# Substitutions in a minibinder against a CobQ/CobB/MinD/ParA domain protein

The target is a CobQ/CobB/MinD/ParA nucleotide binding domain-containing protein from Thermotogaceae, and the sequence used may represent a single domain of it.

Target sequence: MGKNYIFIGLYGSGKTEVAINFALKLKELYENVAIVDLDVVSPYFRVRDVKERLQQRGLTVITPPEAVMRADVPLIATAVSGYLENPKYKVVLDVGGEKGTIVLGSLRNKLVGATTYLVVNTRRPFSQTVEEVVKTAQDLEALSGVKIDYLINNTNLGEKTTPQIIEEGENVLQEASKLLDKPVAYTVVADCLQFNGKFAVFRIERFLKDKEVKA

Starting binder sequence: MKLTKEERAELKNLYEKMLGQMETKLAILKIKIAEGGPDLEADKESYEEFLANYKHIKADYEEMFGND

The site spans helices and loops of the target. It offers nonpolar surface at V73, P74, I102 and L143 and along a loop at P125 and F126, interspersed with charged residues such as E98, K99, R108, R124 and D139.

The binder is a 68-residue minibinder that lays two helices across this site. Each mutant is made from the running best, initially the starting design, and compared with it. All structures and binding outcomes here are computed predictions, and none is measured.

## 1. M22R

M22R gives a worse predicted binder. In the starting design, M22 on the binder's first helix rests against target E98. Arginine could in principle pair with that glutamate, but the mutant cannot be placed reliably on the target, so there is no evidence that it does. Methionine stays.

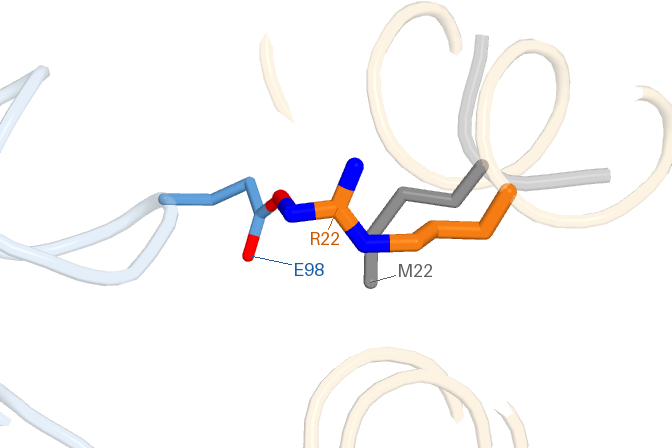
M22R beside target E98, with the old side chain in gray, the new one in orange and the target in blue. Only one of the repeated predictions is pictured each time, with dashes for its possible hydrogen bonds; a bond that most other predictions lack is treated as absent in the text.

## 2. K32N

The K32N mutant's predicted binding underperforms the running best. Binder K32, late in the first helix, hydrogen bonds to target Q128. Asparagine can also form hydrogen bonds but may be too short to reach this partner, although the modelled complex is too uncertain to confirm that. Lysine is kept.

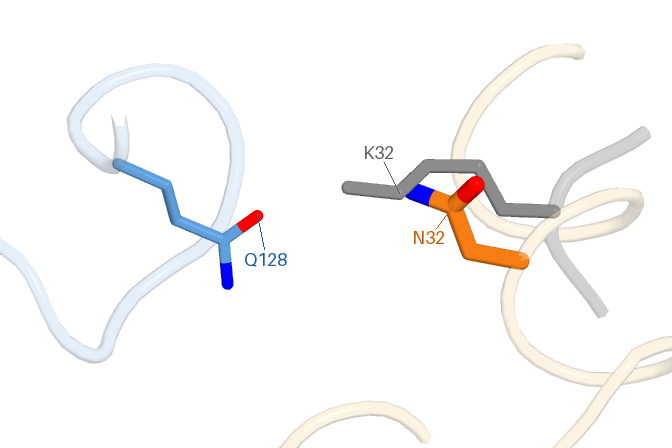
K32N shown with target Q128.

## 3. Q21Y

Set against the running best, the Q21Y mutant is far superior in predicted binding. Q21, midway along the binder's first helix, only grazes target D139 and L143, whereas tyrosine lies against both. Its broad ring plausibly covers surface that the flexible, polar glutamine leaves open.

Neighboring binder residues also gain contacts: L14 meets target G105, M18 meets target T101, and K17 hydrogen bonds to the backbone of target A142. This suggests that the helix seats more closely. Q21Y is carried forward.

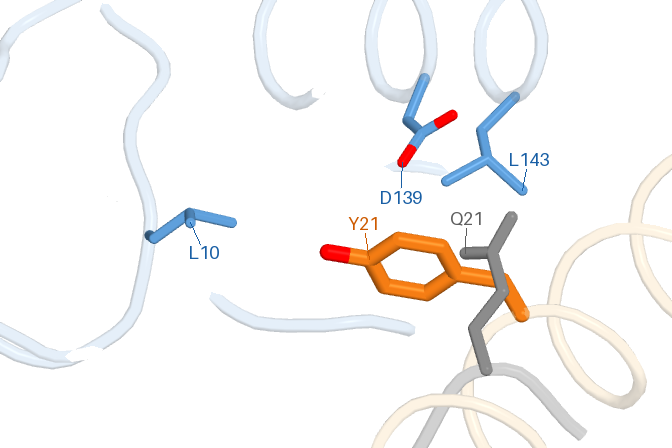
Q21Y among target L10, D139 and L143.

## 4. K17I

Applied to this binder, K17I is predicted to be detrimental to binding. The first-helix lysine donates a hydrogen bond to the backbone of target A142, which an isoleucine side chain cannot do. I17 leans on target L143 instead. Elsewhere, binder I57 reaches target I102 and binder M1 leaves target L75. The added nonpolar contact apparently fails to repay the lost hydrogen bond, and K17 stays.

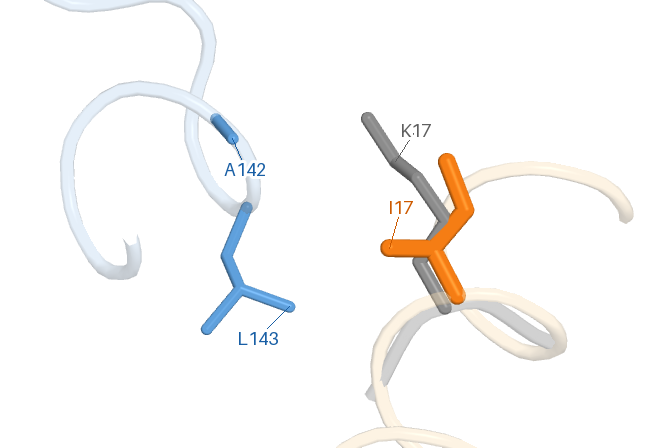
K17I next to target A142 and L143.

## 5. Y21S and N53E

With Y21S and N53E together, the modelled association with the target is much weaker than in the running best. Serine gives up the tyrosine's contacts with target D139 and L143, and binder L14 and K17 lose target G105 and A142, respectively.

On the second helix, N53 hydrogen bonds to target E98. Its glutamate replacement bonds to that residue's backbone and lies against target V41, G97 and E98, while binder K25 gains a salt bridge to target E98. Losing the ring and bringing two acids together could each be costly, but the effects are not separated. Neither substitution is kept.

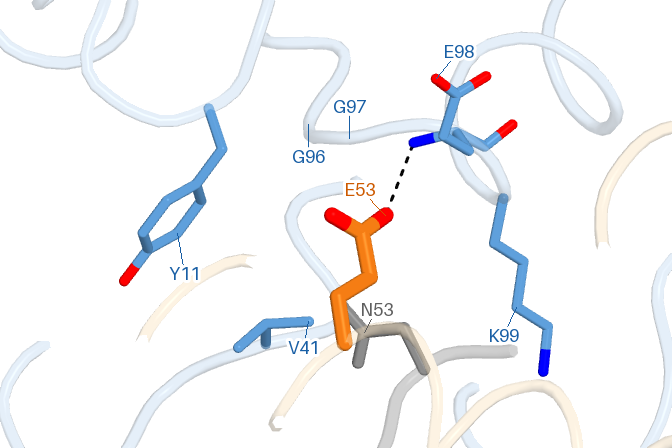
N53E with target Y11, V41, G96, G97, E98 and K99.

## 6. Y15W

Y15W yields a poorer binder in the prediction. Y15 on the first helix spans target V73 and I102. Tryptophan keeps target I102 but trades V73 for K99, and binder M1 loses target L75. The larger ring seems to fit less well beside the nonpolar stretch around target V73, so tyrosine is retained.

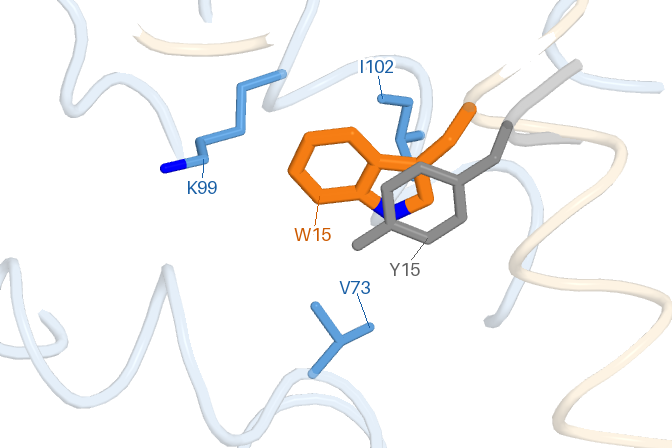
Y15W near target V73, K99 and I102.

## 7. M22Y and L29W

The mutant carrying M22Y and L29W falls far short of the running best in predicted binding. Beforehand, binder M22 contacts target E98 and binder L29 contacts target F126. Afterward, no dependable arrangement of the complex emerges. Two bulkier rings on the first helix may crowd the interface, though neither can be blamed individually. Both are dropped.

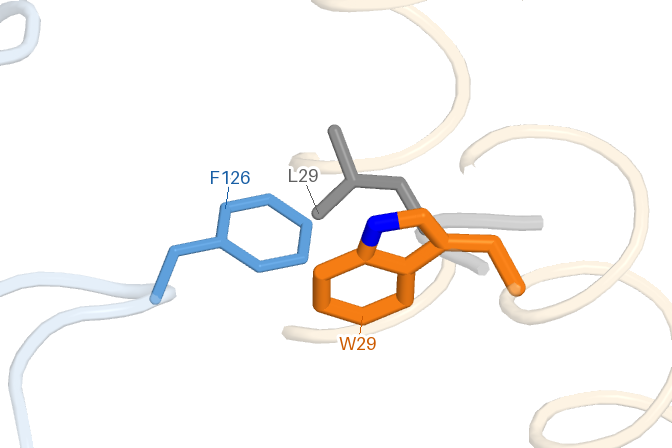
L29W alongside target F126.

## 8. E10H

Compared with the running best, the E10H mutant is about equal in predicted binding. E10, early in the binder's first helix, forms a salt bridge with target R108. Histidine rests against that arginine and hydrogen bonds both to it and to the backbone of target G105. Binder I57 gains target I102, while binder M1 loses target L75. The new interactions appear to offset the lost charge pair, and E10 remains.

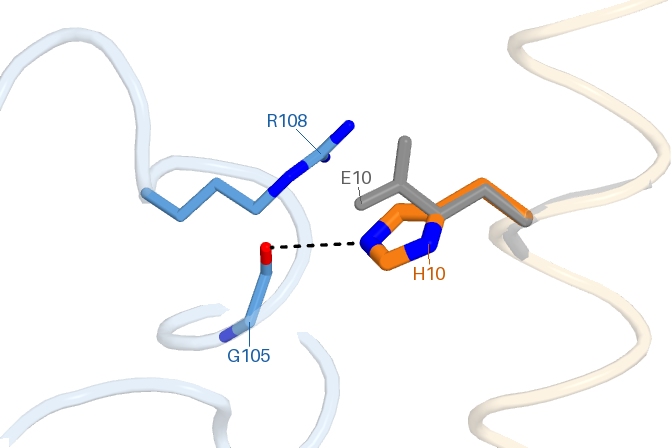
E10H with target G105 and R108.

## 9. L29N and F50H

Together, L29N and F50H are predicted to be neutral for binding. Asparagine at binder position 29 touches target F126, as leucine does. On the second helix, histidine at position 50 has the same marginal contact with target E98 as phenylalanine. Both replacements are more polar but roughly preserve size and shape, which may explain the tolerance. The running best is unchanged.

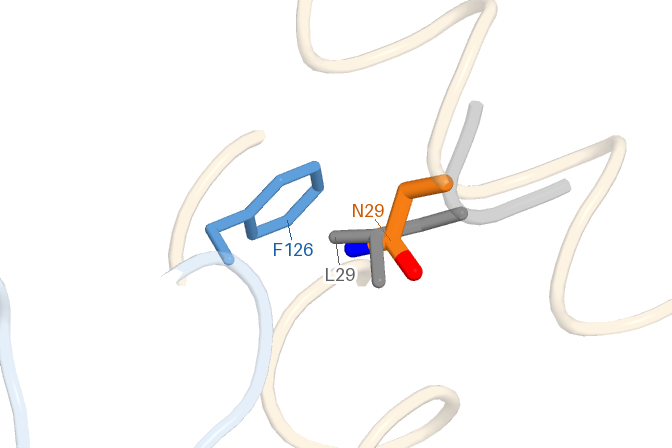
L29N beside target F126.

## 10. E49N

In the E49N mutant, binding is expected to be much weaker than in the running best. E49 on the binder's second helix lies against target Y11 and hydrogen bonds to it. The shorter, uncharged asparagine may be unable to maintain that interaction, but the mutant has no trustworthy placement from which to read contacts. Glutamate stays.

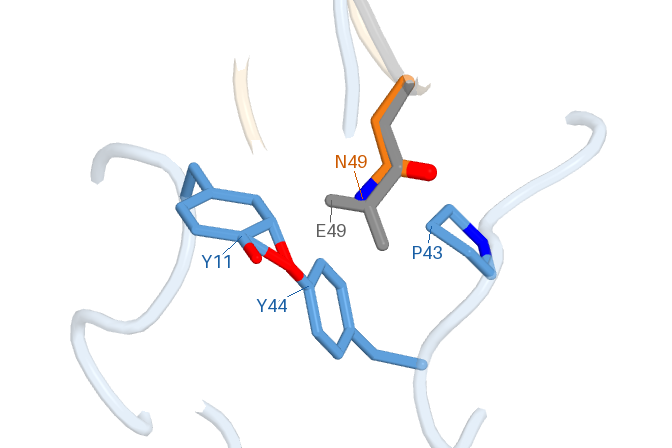
E49N laid onto the earlier design's pose, with target Y11, P43 and Y44.

## 11. F50W

F50W makes a far worse predicted binder. Binder F50 only brushes target E98, whereas tryptophan contacts target P125, F126 and Q128 and hydrogen bonds to the last. These contacts, however, belong to a different binding pose. A likely reading is that the indole does not fit the original arrangement, so its own contacts come at the expense of the wider interface. F50 is kept.

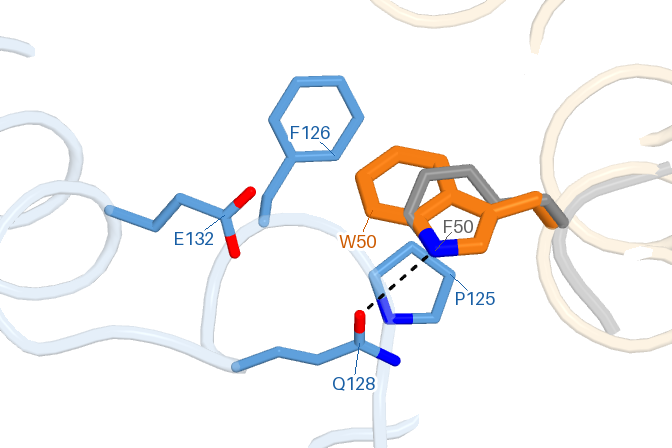
F50W with the old binder laid onto the new pose, showing target P125, F126, Q128 and E132.

## 12. M22H and F50N

Predicted binding of the mutant with M22H and F50N greatly underperforms the running best. H22 keeps only a trace of methionine's contact with target E98, and N50 loses even the marginal contact that phenylalanine makes there.

Binder L14 shifts from target G105 to I102, and binder K17 loses its bond to target A142. New links from binder D39 to target Q128 and binder E45 to target R124 do not compensate. Poorer packing around target E98 is a plausible cause, with each substitution's share unknown. Neither is retained.

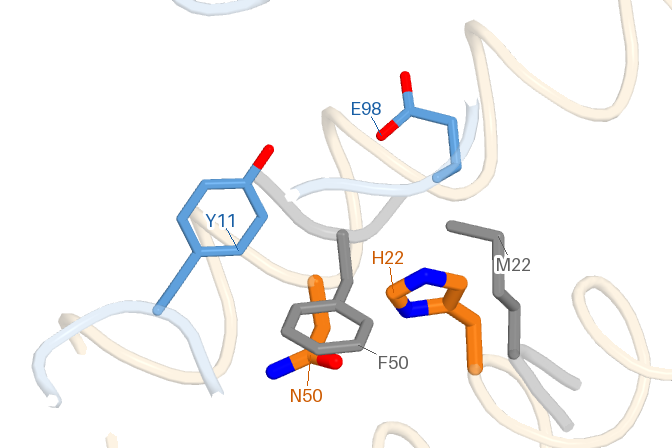
M22H and F50N near target Y11 and E98.

## 13. N53S

Set against the running best, the N53S mutant shows superior predicted binding. Asparagine and serine at this second-helix position both hydrogen bond to target E98. Serine does so with less bulk, which may let the helix approach more closely, and binder I57 gains contact with target I102. That contact also appears with K17I and E10H without a net benefit, so it is at most a partial explanation. N53S joins Q21Y in the running best.

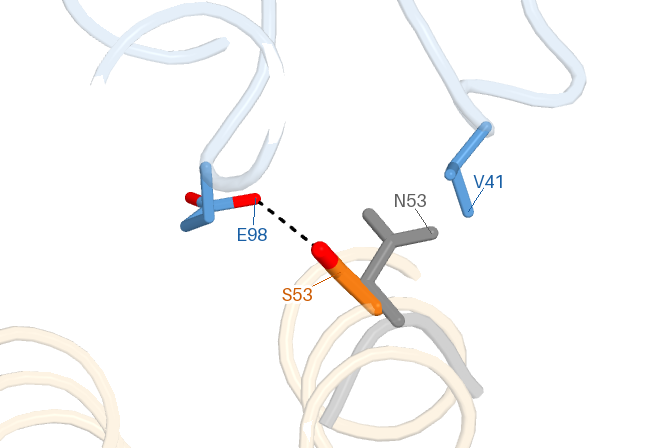
N53S with target V41 and E98.

## 14. D60G

Applied to this binder, D60G is predicted to be neutral for binding. D60, late in the second helix, forms a salt bridge with target K99, while glycine makes no persistent contact. Salt bridges near an interface's edge often contribute little because water solvates both charges well, and that may apply here. With no gain from the change, D60 stays.

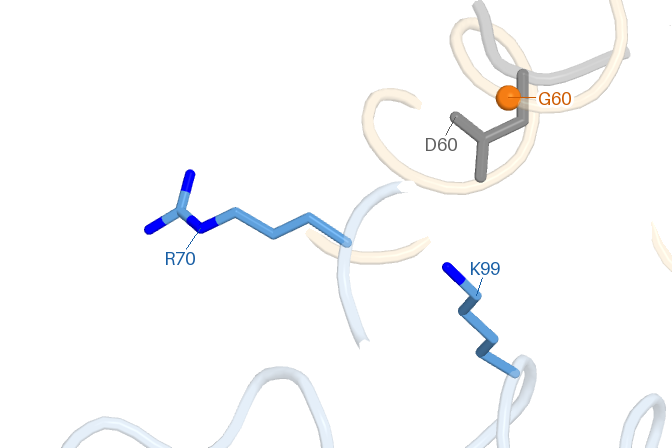
D60G near target R70 and K99.

## 15. E45M and I57E

With E45M and I57E, both on the second helix, the computed hold on the target is much weaker than in the running best. Binder E45 forms salt bridges with target R124 and K214, and methionine finds no lasting partner. Binder I57 nestles against target E98, K99 and I102, whereas glutamate keeps only K99, forming a salt bridge with it.

The first helix also rearranges. Binder E10, L11 and L14 lose target R108, P74 and G105, respectively, while binder M18, Y21 and L29 gain other contacts. Either the lost charge pairing or the lost nonpolar cover could be responsible, and both substitutions are discarded.

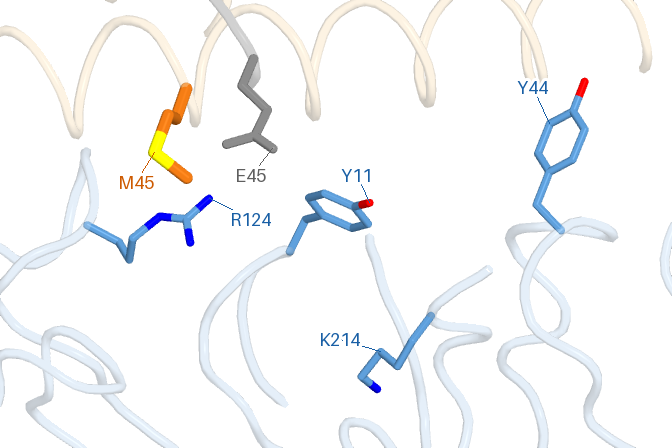
E45M among target Y11, Y44, R124 and K214.

## 16. L14H and M22R

L14H with M22R gives a far worse predicted binder. L14 lies over target G105 and S106, small residues that leave room for a nonpolar side chain against the target helix. Histidine contacts target I102 instead. R22 only skims target Y11, G97 and E98 and forms no salt bridge.

Binder E10, L11 and Y15 lose target R108, P74 and V73, respectively, while contacts grow at the target's R124 to F126 loop. M22R is unfavorable alone in the starting design, so it probably contributes, but the effect of L14H is not isolated. Neither is kept.

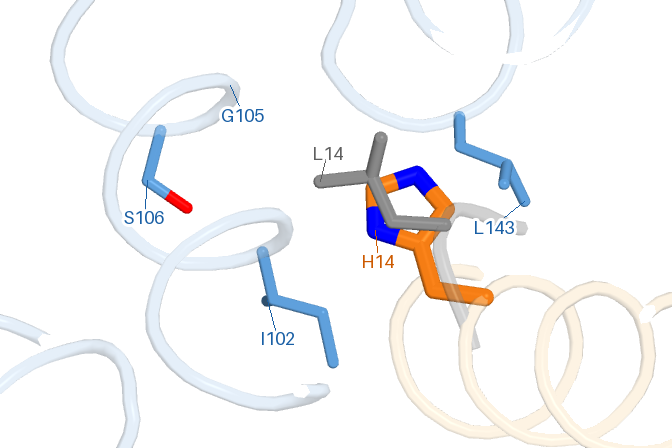
L14H with target I102, G105, S106 and L143.

## 17. M18F

The M18F mutant trails the running best in predicted binding. Both side chains at this first-helix position sit among target E98, T101, I102 and L143, so the immediate contacts do not explain the result. Binder K17 loses its bond to target A142, while binder L29 and F50 gain target P125 and F126, respectively. The rigid ring may nudge the helix where flexible methionine adapts. M18 is retained.

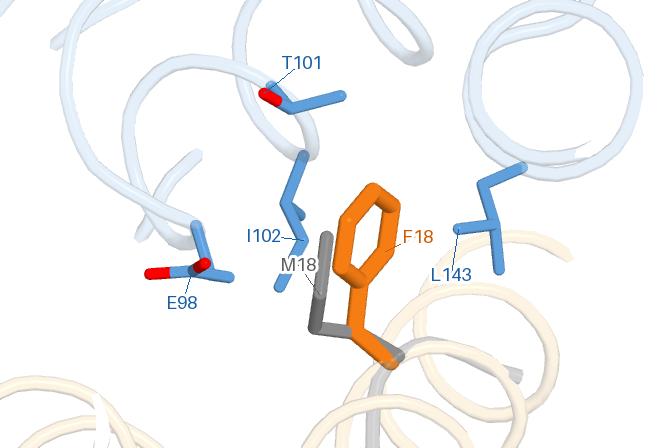
M18F among target E98, T101, I102 and L143.

## 18. E10D and D43Y

Compared with the running best, the mutant with E10D and D43Y is far superior in predicted binding. Binder D10 preserves glutamate's salt bridge with target R108 on a shorter side chain. Near the start of the second helix, D43 scarcely reaches target P125, whereas tyrosine rests on that proline and hydrogen bonds to target Q128. Binder H56 also gains contact with target K99.

Aromatic rings sit well against proline, which makes D43Y an attractive explanation, but neither substitution is tested alone and the gain belongs to the pair. Both are carried forward.

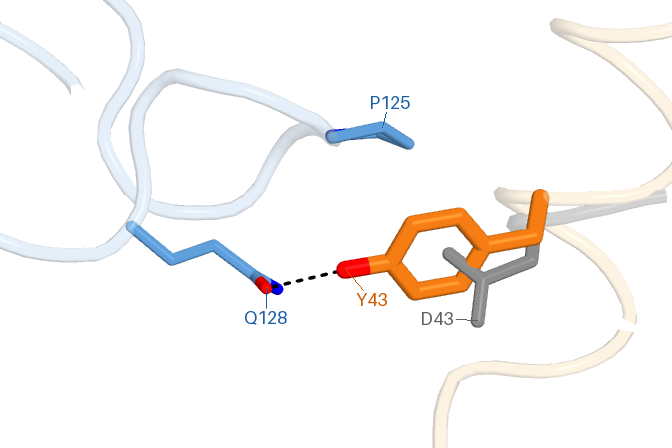
D43Y beside target P125 and Q128.

## The final design and what the target favors

The overall best design carries E10D, Q21Y, D43Y and N53S. It is predicted to bind far better than the starting design, and its interface is modelled with confidence.

Final binder sequence: MKLTKEERADLKNLYEKMLGYMETKLAILKIKIAEGGPDLEAYKESYEEFLASYKHIKADYEEMFGND

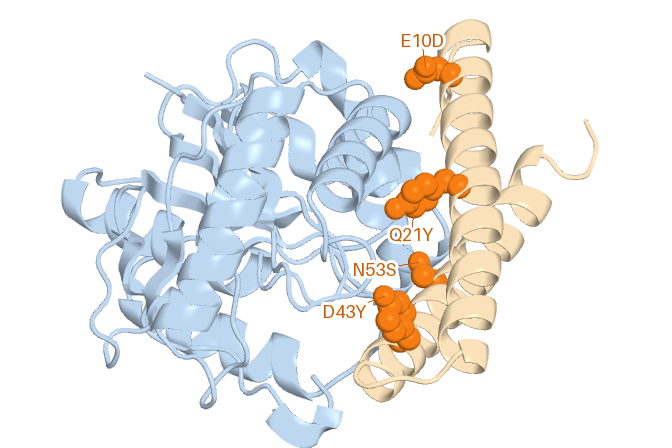
The whole final complex, with the target in pale blue, the binder in pale orange and the side chains that differ from the start as orange spheres.

On the binder's first helix, the predictions favor a closely fitted, largely nonpolar face: tyrosine at 21 over target D139 and L143, tyrosine at 15 across target V73 and I102, and flexible methionines at 18 and 22 beside target E98. Lysine suits binder position 17, where it reaches the backbone of target A142. Lysine is also preferred to asparagine at 32 in the starting design, although its bond to target Q128 is absent from the final interface.

On the second helix, they favor glutamate at 49 for target Y11 and a small hydrogen-bonding serine at 53 for target E98. Support is less direct, coming only from paired substitutions, for binder Y43 against target P125 together with D10 opposite target R108, for an acid at binder 45 near target R124, and for aliphatic residues at binder 14 and 57. The salt bridge from binder D60 appears dispensable, and binder positions 10, 29 and 50 tolerate some polar replacements of similar size.

The predictions argue against larger rings at binder positions 15 and 50, a rigid ring at 18, arginine at 22, and removal of the hydrogen bonds from 17 and 49. They favor added bulk only where it reaches uncovered target surface and leaves the rest of the binder seated as before.